# Designing a helical minibinder against SecB

The target is the protein-export protein SecB from Rhodospirillales: MAEENKAGTAGSDQNQAQNQGEAGPALVVLHQFLKDFSFENPLGADTPQGMTEAPTGMIRVDVKVKPLTPPDIEVTLFLSVDAKIGEKSVYLVECEYSGSFRLGRVPQEHVLPLVMIEAPRLLFPFARQFISNAVQAGGFPPLLINPIDFVALYRDKREELLKQAEAQKAAQGAATIGNA

The starting binder has 65 residues: MSREERRRLRRLAEMYAERYYRARDMYEAIEASGDDSEASREAIEELEKMMNILFMLMIMANLLQ

The two are predicted to dock like this:
């Protein structure tokens, strides 16, 4: 019986669904803000009028996480669109949209899904609207980015971080041998 | 490369999380006690520093998994 962590009234763990004061939300949005934004129209005045072919966009997505004063974190969603007709870029747009979040008391295995999947998912609609507005202001049909699979994004980022760690470890080993 | 290194990172993340929540529980217990002695203020200061470090390590270990 694990009673050492209760001081006075034990907020019973078995009744967490009914105790709204004790079972706070797993993730609370504290503040949201546009961190950085750019839009470029390389063609300028040469942009075709009455363009009927929709541009094909290459979309890049990244998520960065920065611990703040506990239990708070900053999550930044990066979106980039390089829109082309054929091989020619017709606009480039980049958005960094951030939020500060309060992480509730959760099992350790829930931390990563909350931070890398749920938080960016909450930020995404706002970021895509900034992009849509800028594309329209650039004289193009509005671009509304389809929902992003943040689960897949997280898996790809984790694999890349592991590869970087392996490469750095190998380079450090090679440098040590070379210095001997 | 390895699956072994990923398992180590997972165990580290679990360890940092456990220590973070233990420190947080102690911090909250002192605050709830209402004790404002010099010893309690010093303990709160040390717990805050420890919580900051453990929280950062917990997040970083999770991101690398």
């Amino acid at each position: 019986m694990a009673e050492e962590n209760k001081a006075g009234t034990a907020g019973s763990d078995q009744n967490q669904a009914q105790n709204q004061g004790e079972a706070g939300p797993a993730l609370v949005v504290l503040h949201q803000f546009l961190k950085d934004f750019s839009f470029e129209n390389p063609l300028g005045a040469d942009t075709p009028q009455g363009m009927t072919e929709a541009p094909t966009g290459m979309i890049r997505v990244d998520v960065k996480v920065k611990p703040l004063t506990p239990p708070d974190i900053e999550v930044t969603l990066f979106l980039s669109v390089d829109a082309k007709i054929g091989e020619k870029s017709v606009y480039l747009v980049e958005c960094e949209y951030s939020g500060s979040f309060r992480l509730g008391r959760v099992p350790q295995e829930h931390v990563l899904p909350l931070v890398m999947i749920e938080a960016p998912r909450l930020l995404f609609p706002f970021a895509r609207q900034f992009i849509s507005n800028a594309v329209q202001a650039g004289g193009f049909p509005p671009l509304l980015i389809n929902p992003i699979d943040f689960v897949a994004l997280y898996r790809d980022k984790r694999e890349e971080l592991l590869k970087q760690a392996e490469a750095q470890k190998a380079a450090q080993g090679a440098a040590t041998i070379g210095n001997a | 490369m390895s699956r072994e290194e990923r398992r180590r990172l997972r165990r580290l993340a679990e360890m940092y999380a456990e220590r973070y929540y233990r420190a947080r529980d102690m911090y909250e217990a002192i605050e709830a006690s209402g004790d404002d002695s010099e010893a309690s203020r010093e303990a709160i200061e040390e717990l805050e520093k420890m919580m900051n470090i453990l929280f950062m390590l917990m997040i970083m270990a999770n991101l690398l998994q």

The site on SecB includes a strand and loop running through Val65, Pro67, Pro70, Pro71 and Ile73, and a stretch from Leu103 through Arg105 to Val106. A helix contributes Gln108, Val111, Leu112 and Val115, with further helical residues between Tyr154 and Lys169. The binder faces this largely nonpolar surface with two helices.

Every structure and outcome here reflects a computed view of the interface, and none is a laboratory measurement. Each step modifies the best design so far and is compared with it.

## Step 1: D25E

What happens when binder Asp25, in the first helix, grows by one carbon?

Result: D25E is predicted to impair binding. Asp25 forms a salt bridge with target Arg105, whereas the variant has no reliable modelled placement. Glutamate keeps the charge, so reach or geometry may matter here. Asp25 stays.

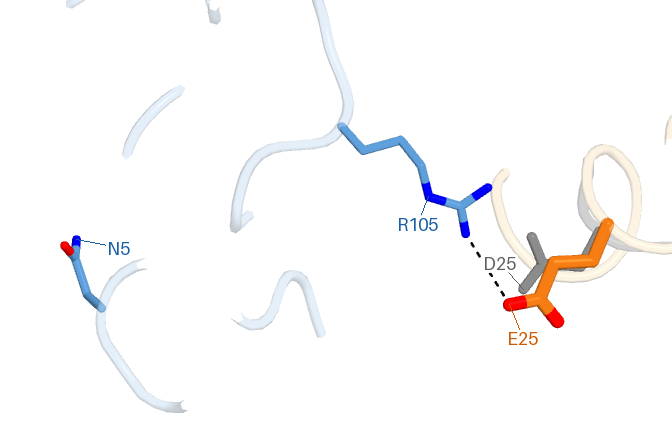
D25E near target Asn5 and Arg105, with the old side chain in gray, the new one in orange and target residues in blue. Throughout, dashed lines are the polar contacts of just the one model drawn; some don't hold up in repeat predictions, and the text doesn't count them.

## Step 2: L63M

How does methionine compare with leucine near the end of the binder's second helix?

Result: Predicted affinity falls with L63M. Leu63 rests against target Val65 and Met116, but the variant's position is uncertain. A flexible, unbranched chain may fill this greasy patch less snugly. The leucine is retained.

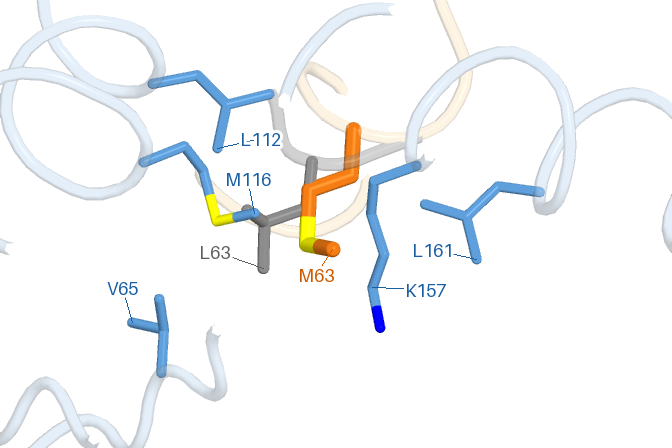
L63M with target Val65, Leu112, Met116, Lys157 and Leu161.

## Step 3: D25V

What if binder position 25 becomes nonpolar?

Result: The predicted effect of D25V is negative, and it is dropped. Valine cannot pair with target Arg105 as aspartate does, and it is less comfortable in a helix than many residues. Either could contribute, though no dependable bound arrangement emerges to show it.

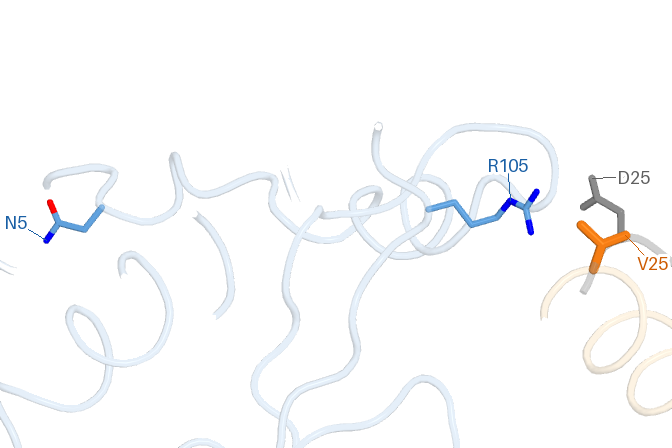
D25V alongside target Asn5 and Arg105.

## Step 4: F55I

What follows from replacing the ring of binder Phe55, in the second helix, with isoleucine?

Result: F55I is predicted to destabilize the complex severely. Phe55 lies across target Pro67, Pro70, Pro71, Asp72 and Ile73, and the variant cannot be placed with confidence. Isoleucine branches right beside the backbone, a shape that may suit this spot or the helix poorly. Phe55 remains.

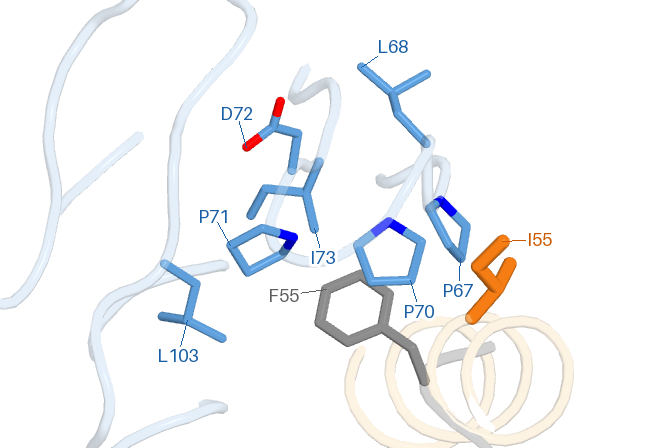
F55I, laid onto the earlier design's pose, with target Pro67, Pro70, Pro71, Asp72, Ile73 and Leu103.

## Step 5: M1P

What does proline do at the binder's amino terminus?

Result: Predicted binding is essentially unchanged by M1P. Met1 only grazes target Glu166, and Pro1 makes no lasting contact, so little seems to be at stake in that touch. The substitution is not adopted.

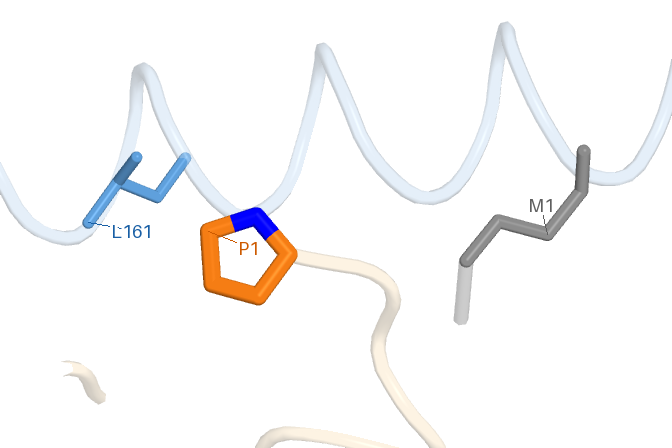
M1P near target Leu161, with the old binder laid onto the new pose.

## Step 6: M1K

How does a positive side chain fare at the same terminus?

Result: With M1K, predicted binding is reduced. Lysine might be expected to attract target Glu166, which Met1 brushes, yet the variant finds no convincing placement. Since proline is tolerated, losing methionine is an unlikely cause, and the contacts offer no other. Met1 is kept.

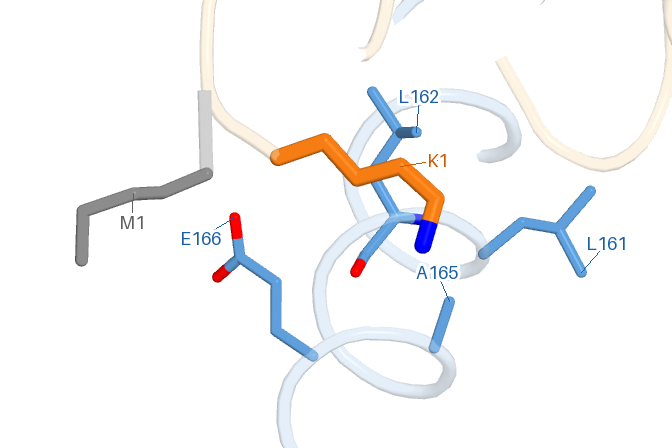
M1K, laid onto the earlier design's pose, with target Leu161, Leu162, Ala165 and Glu166.

## Step 7: I59M

What changes when binder Ile59, in the second helix, becomes the longer methionine?

Result: I59M leaves predicted affinity about level. Ile59 touches target Pro67, while Met59 reaches Val65 and Leu112 instead. Binder Arg24 gains contact with target Pro71 and Arg105 and a hydrogen bond to the Leu103 backbone. However, binder Tyr20 leaves Pro70, and Phe55 leaves Pro67 and Pro70. Gains and losses appear to cancel, and Ile59 stays.

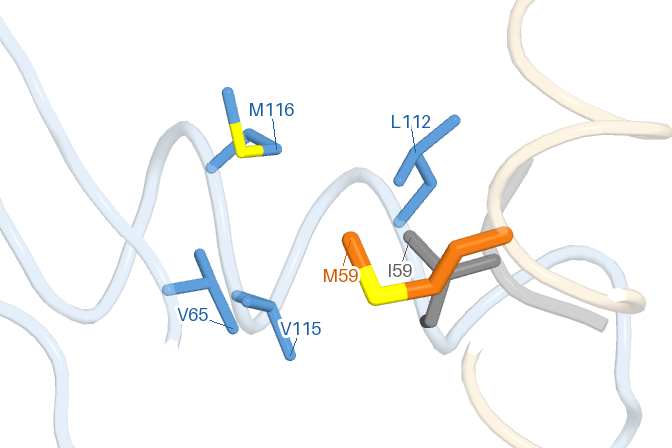
I59M with target Val65, Leu112, Val115 and Met116, the old binder laid onto the new pose.

## Step 8: Y20M

What is the effect of exchanging binder Tyr20, in the first helix, for methionine?

Result: Y20M is predicted to impair binding and is set aside. Tyr20 sits against target Pro70, whereas the variant's location is unresolved. Aromatic faces pair well with proline rings, and methionine may be a poor stand-in in this arrangement.

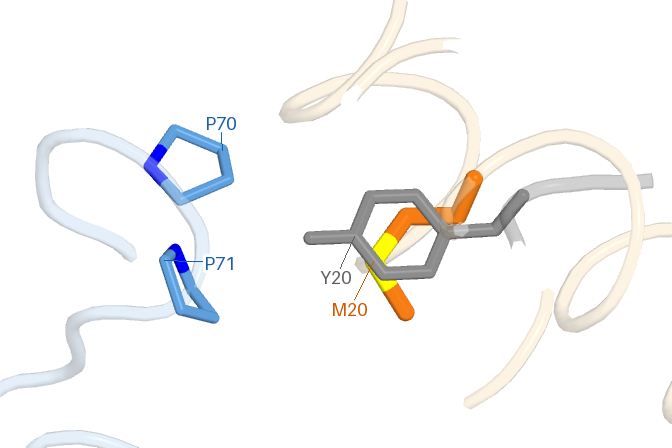
Y20M beside target Pro70 and Pro71.

## Step 9: D25Q/I59V

What happens with a neutral amide at binder position 25 and a smaller side chain at 59?

Result: Predicted affinity falls with D25Q/I59V, and neither is kept. Gln25 lacks the charge that pairs Asp25 with target Arg105, and Val59 offers less surface than Ile59 presents to target Pro67. The variant has no trustworthy placement, and the two effects cannot be separated.

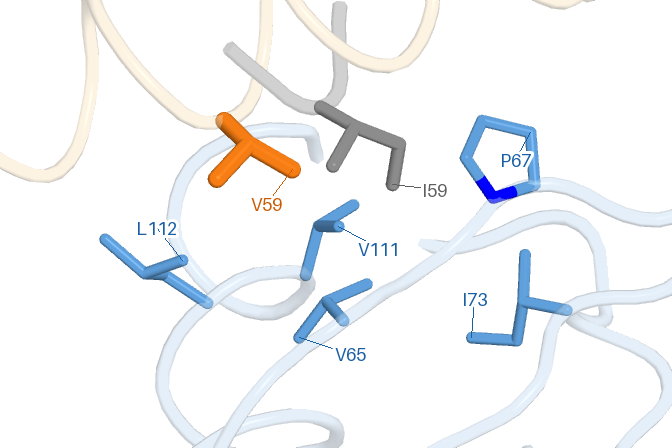
I59V with target Val65, Pro67, Ile73, Val111 and Leu112.

## Step 10: F55L

How does leucine behave in place of binder Phe55?

Result: The predicted effect of F55L is roughly neutral. The binder shifts, and the ring's broad contact gives way to light touches on target Ile73, Leu103 and Val111. Binder Arg24 picks up target Pro71, Arg105 and the Leu103 backbone. Meanwhile, binder Tyr20, Ile59 and Asn62 lose target Pro70, Pro67 and Val111, respectively.

A ring is thus not essential. Leucine, like phenylalanine, branches farther from the backbone than isoleucine, which may explain why it is tolerated. With no net gain, Phe55 stays.

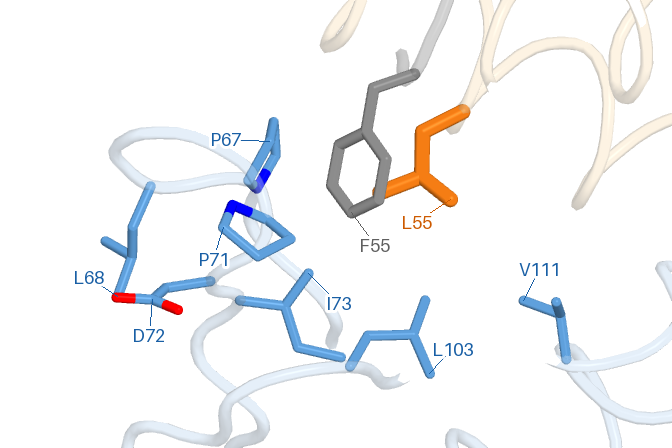
F55L with target Pro67, Pro71, Ile73, Leu103 and Val111.

## Step 11: L9V

What comes of shortening binder Leu9, early in the first helix?

Result: Predicted binding is about the same with L9V. Leu9 just skims target Leu162, and Val9 has no persistent partner, suggesting that this contact is peripheral. The substitution is not carried forward.

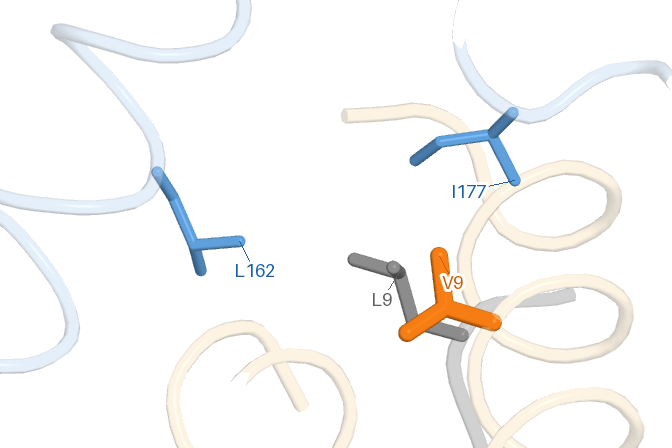
L9V near target Leu162 and Ile177.

## Step 12: Y27K

What if binder Tyr27, in the first helix, becomes lysine?

Result: Y27K is predicted to stabilize the complex and gives the new best design so far. Neither side chain contacts the target steadily, and the salt bridge from binder Asp25 to target Arg105 disappears. The contacts do not explain the gain. They do suggest that this bridge alone cannot account for the earlier preference for aspartate.

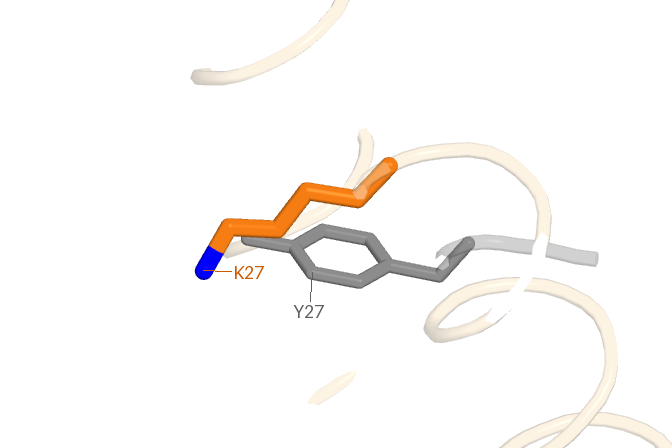
Y27K, with no target residue near enough to be drawn.

## Step 13: I59M

How does methionine at binder position 59 fare with Lys27 present?

Result: This time, predicted binding is reduced by I59M. Ile59 contacts target Pro67 and Ile73, while Met59 meets Val65, Leu112 and Val115 with the binder in a different orientation. Methionine favors Val65 and Leu112 in both attempts, so the value of that exchange seems to depend on the rest of the design. Ile59 is retained.

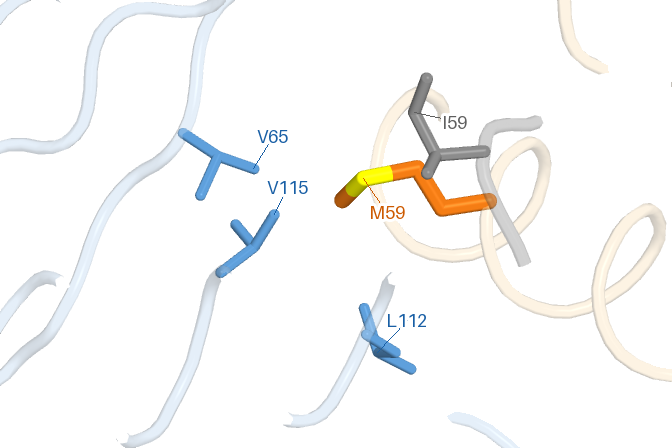
I59M with target Val65, Leu112 and Val115, the old binder laid onto the new pose.

## Step 14: A17G

What happens when binder Ala17, in the first helix, loses its methyl group?

Result: Predicted affinity rises with A17G, which joins Y27K in the best design so far. Ala17 presses against target Gln108, whereas Gly17 hardly reaches it. Glycine usually costs helix stability, so relief of crowding is a possible, unproven explanation.

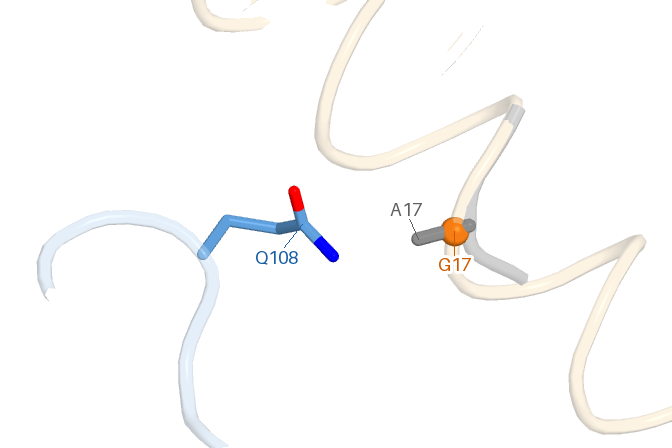
A17G next to target Gln108.

## Step 15: E48N/M58I

What do a neutral amide at 48 and a branched side chain at 58 do in the binder's second helix?

Result: The predicted effect of E48N/M58I is positive, and both are carried forward. Glu48 has no regular partner, but Asn48 lies against target Pro70. Ile58 keeps methionine's contact with target Gln108 and adds Val111.

The binder also shifts. Its Tyr21 gains a hydrogen bond to the target Val106 backbone, and Arg24 meets Pro71 and Arg105. Binder Tyr20 leaves Pro70, while Glu14 withdraws from target Gln108 and the like-charged Glu109. New packing and less repulsion may both help, but neither substitution can be credited alone.

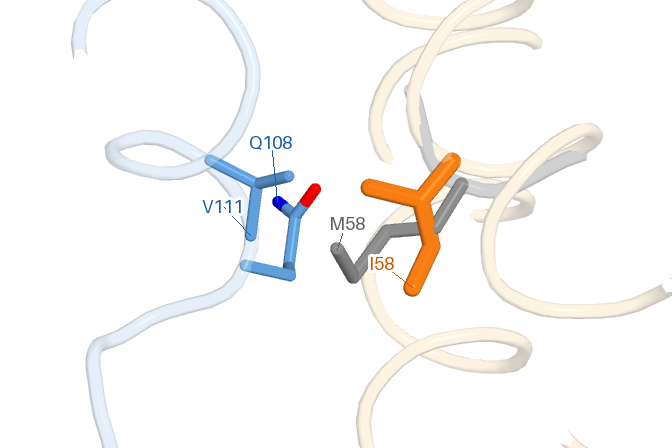
M58I with target Gln108 and Val111, the old binder laid onto the new pose.

## Step 16: Y21Q

How does glutamine compare with binder Tyr21 in the first helix?

Result: Y21Q is predicted to improve binding and is kept. Tyr21 leans on target Arg105 and hydrogen-bonds to the backbone of Gly104 and Val106. Gln21 replaces all this with a hydrogen bond to Arg105. A slimmer polar partner may suit the arginine and leave more room for neighboring side chains.

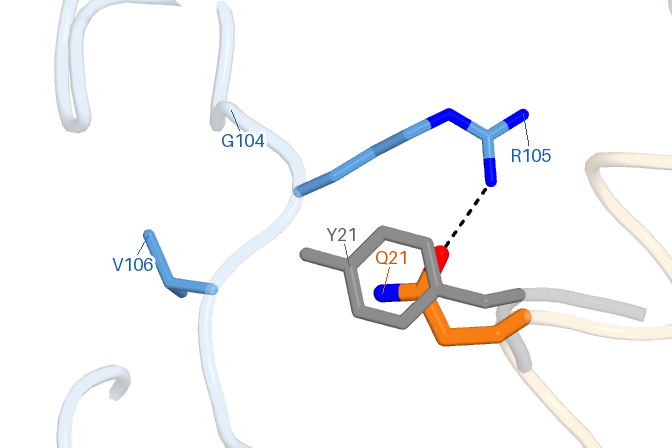
Y21Q with target Gly104, Arg105 and Val106.

## The resulting design

The best design overall carries A17G/Y21Q/Y27K/E48N/M58I: MSREERRRLRRLAEMYGERYQRARDMKEAIEASGDDSEASREAIEELNKMMNILFMLIIMANLLQ

Its predicted binding is greatly improved over the start, and its interface is modelled with confidence.

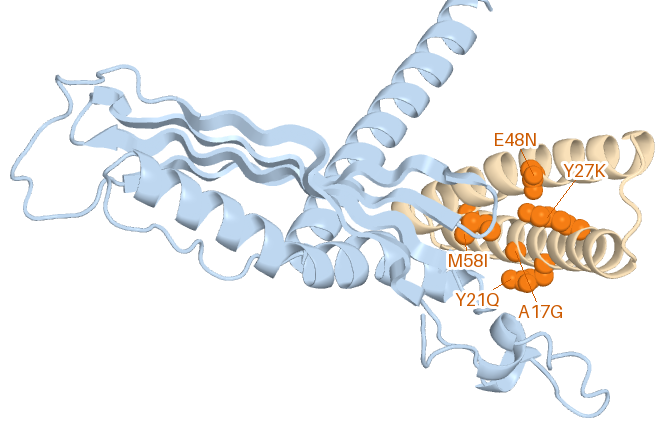
The whole final complex, with the target in pale blue, the binder in pale orange and side chains that differ from the start as orange spheres.

## What SecB wants from a binder

The predictions favor a nonpolar face on the second helix. In the final model, binder Phe55 contacts target Val65, Ile73, Leu103, Val111 and Val115. Binder Ile58 covers Val111, Ile59 meets Leu112 and Val115, and Leu63 reaches Leu112, Tyr154, Arg158 and Leu161. Beside them, binder Asn62 hydrogen-bonds to target Gln108.

Target Pro67 and Pro70 are covered by uncharged side chains from binder Asn48, Met51, Asn52 and Met56. Nearby target backbone accepts polar partners, with hydrogen bonds from binder Asn52 to Leu68, Lys27 to Pro70 and Arg24 to Leu103.

Around target Arg105, the predictions favor polar and acidic groups. Binder Gln21 supplies a hydrogen bond, and Asp25 and Glu28 form salt bridges that may offset the nearby positive charge of Arg24. Farther away, binder Glu5 pairs with target Lys169. Glycine is preferred to alanine at binder position 17.

In the backgrounds tried, the predictions argue most strongly against isoleucine at 55. They also disfavor glutamate or valine at 25, lysine at 1, and methionine at 20 or 63, while methionine at 59 is neutral at best. Because the binder shifts as it changes, these preferences need rechecking in each new design.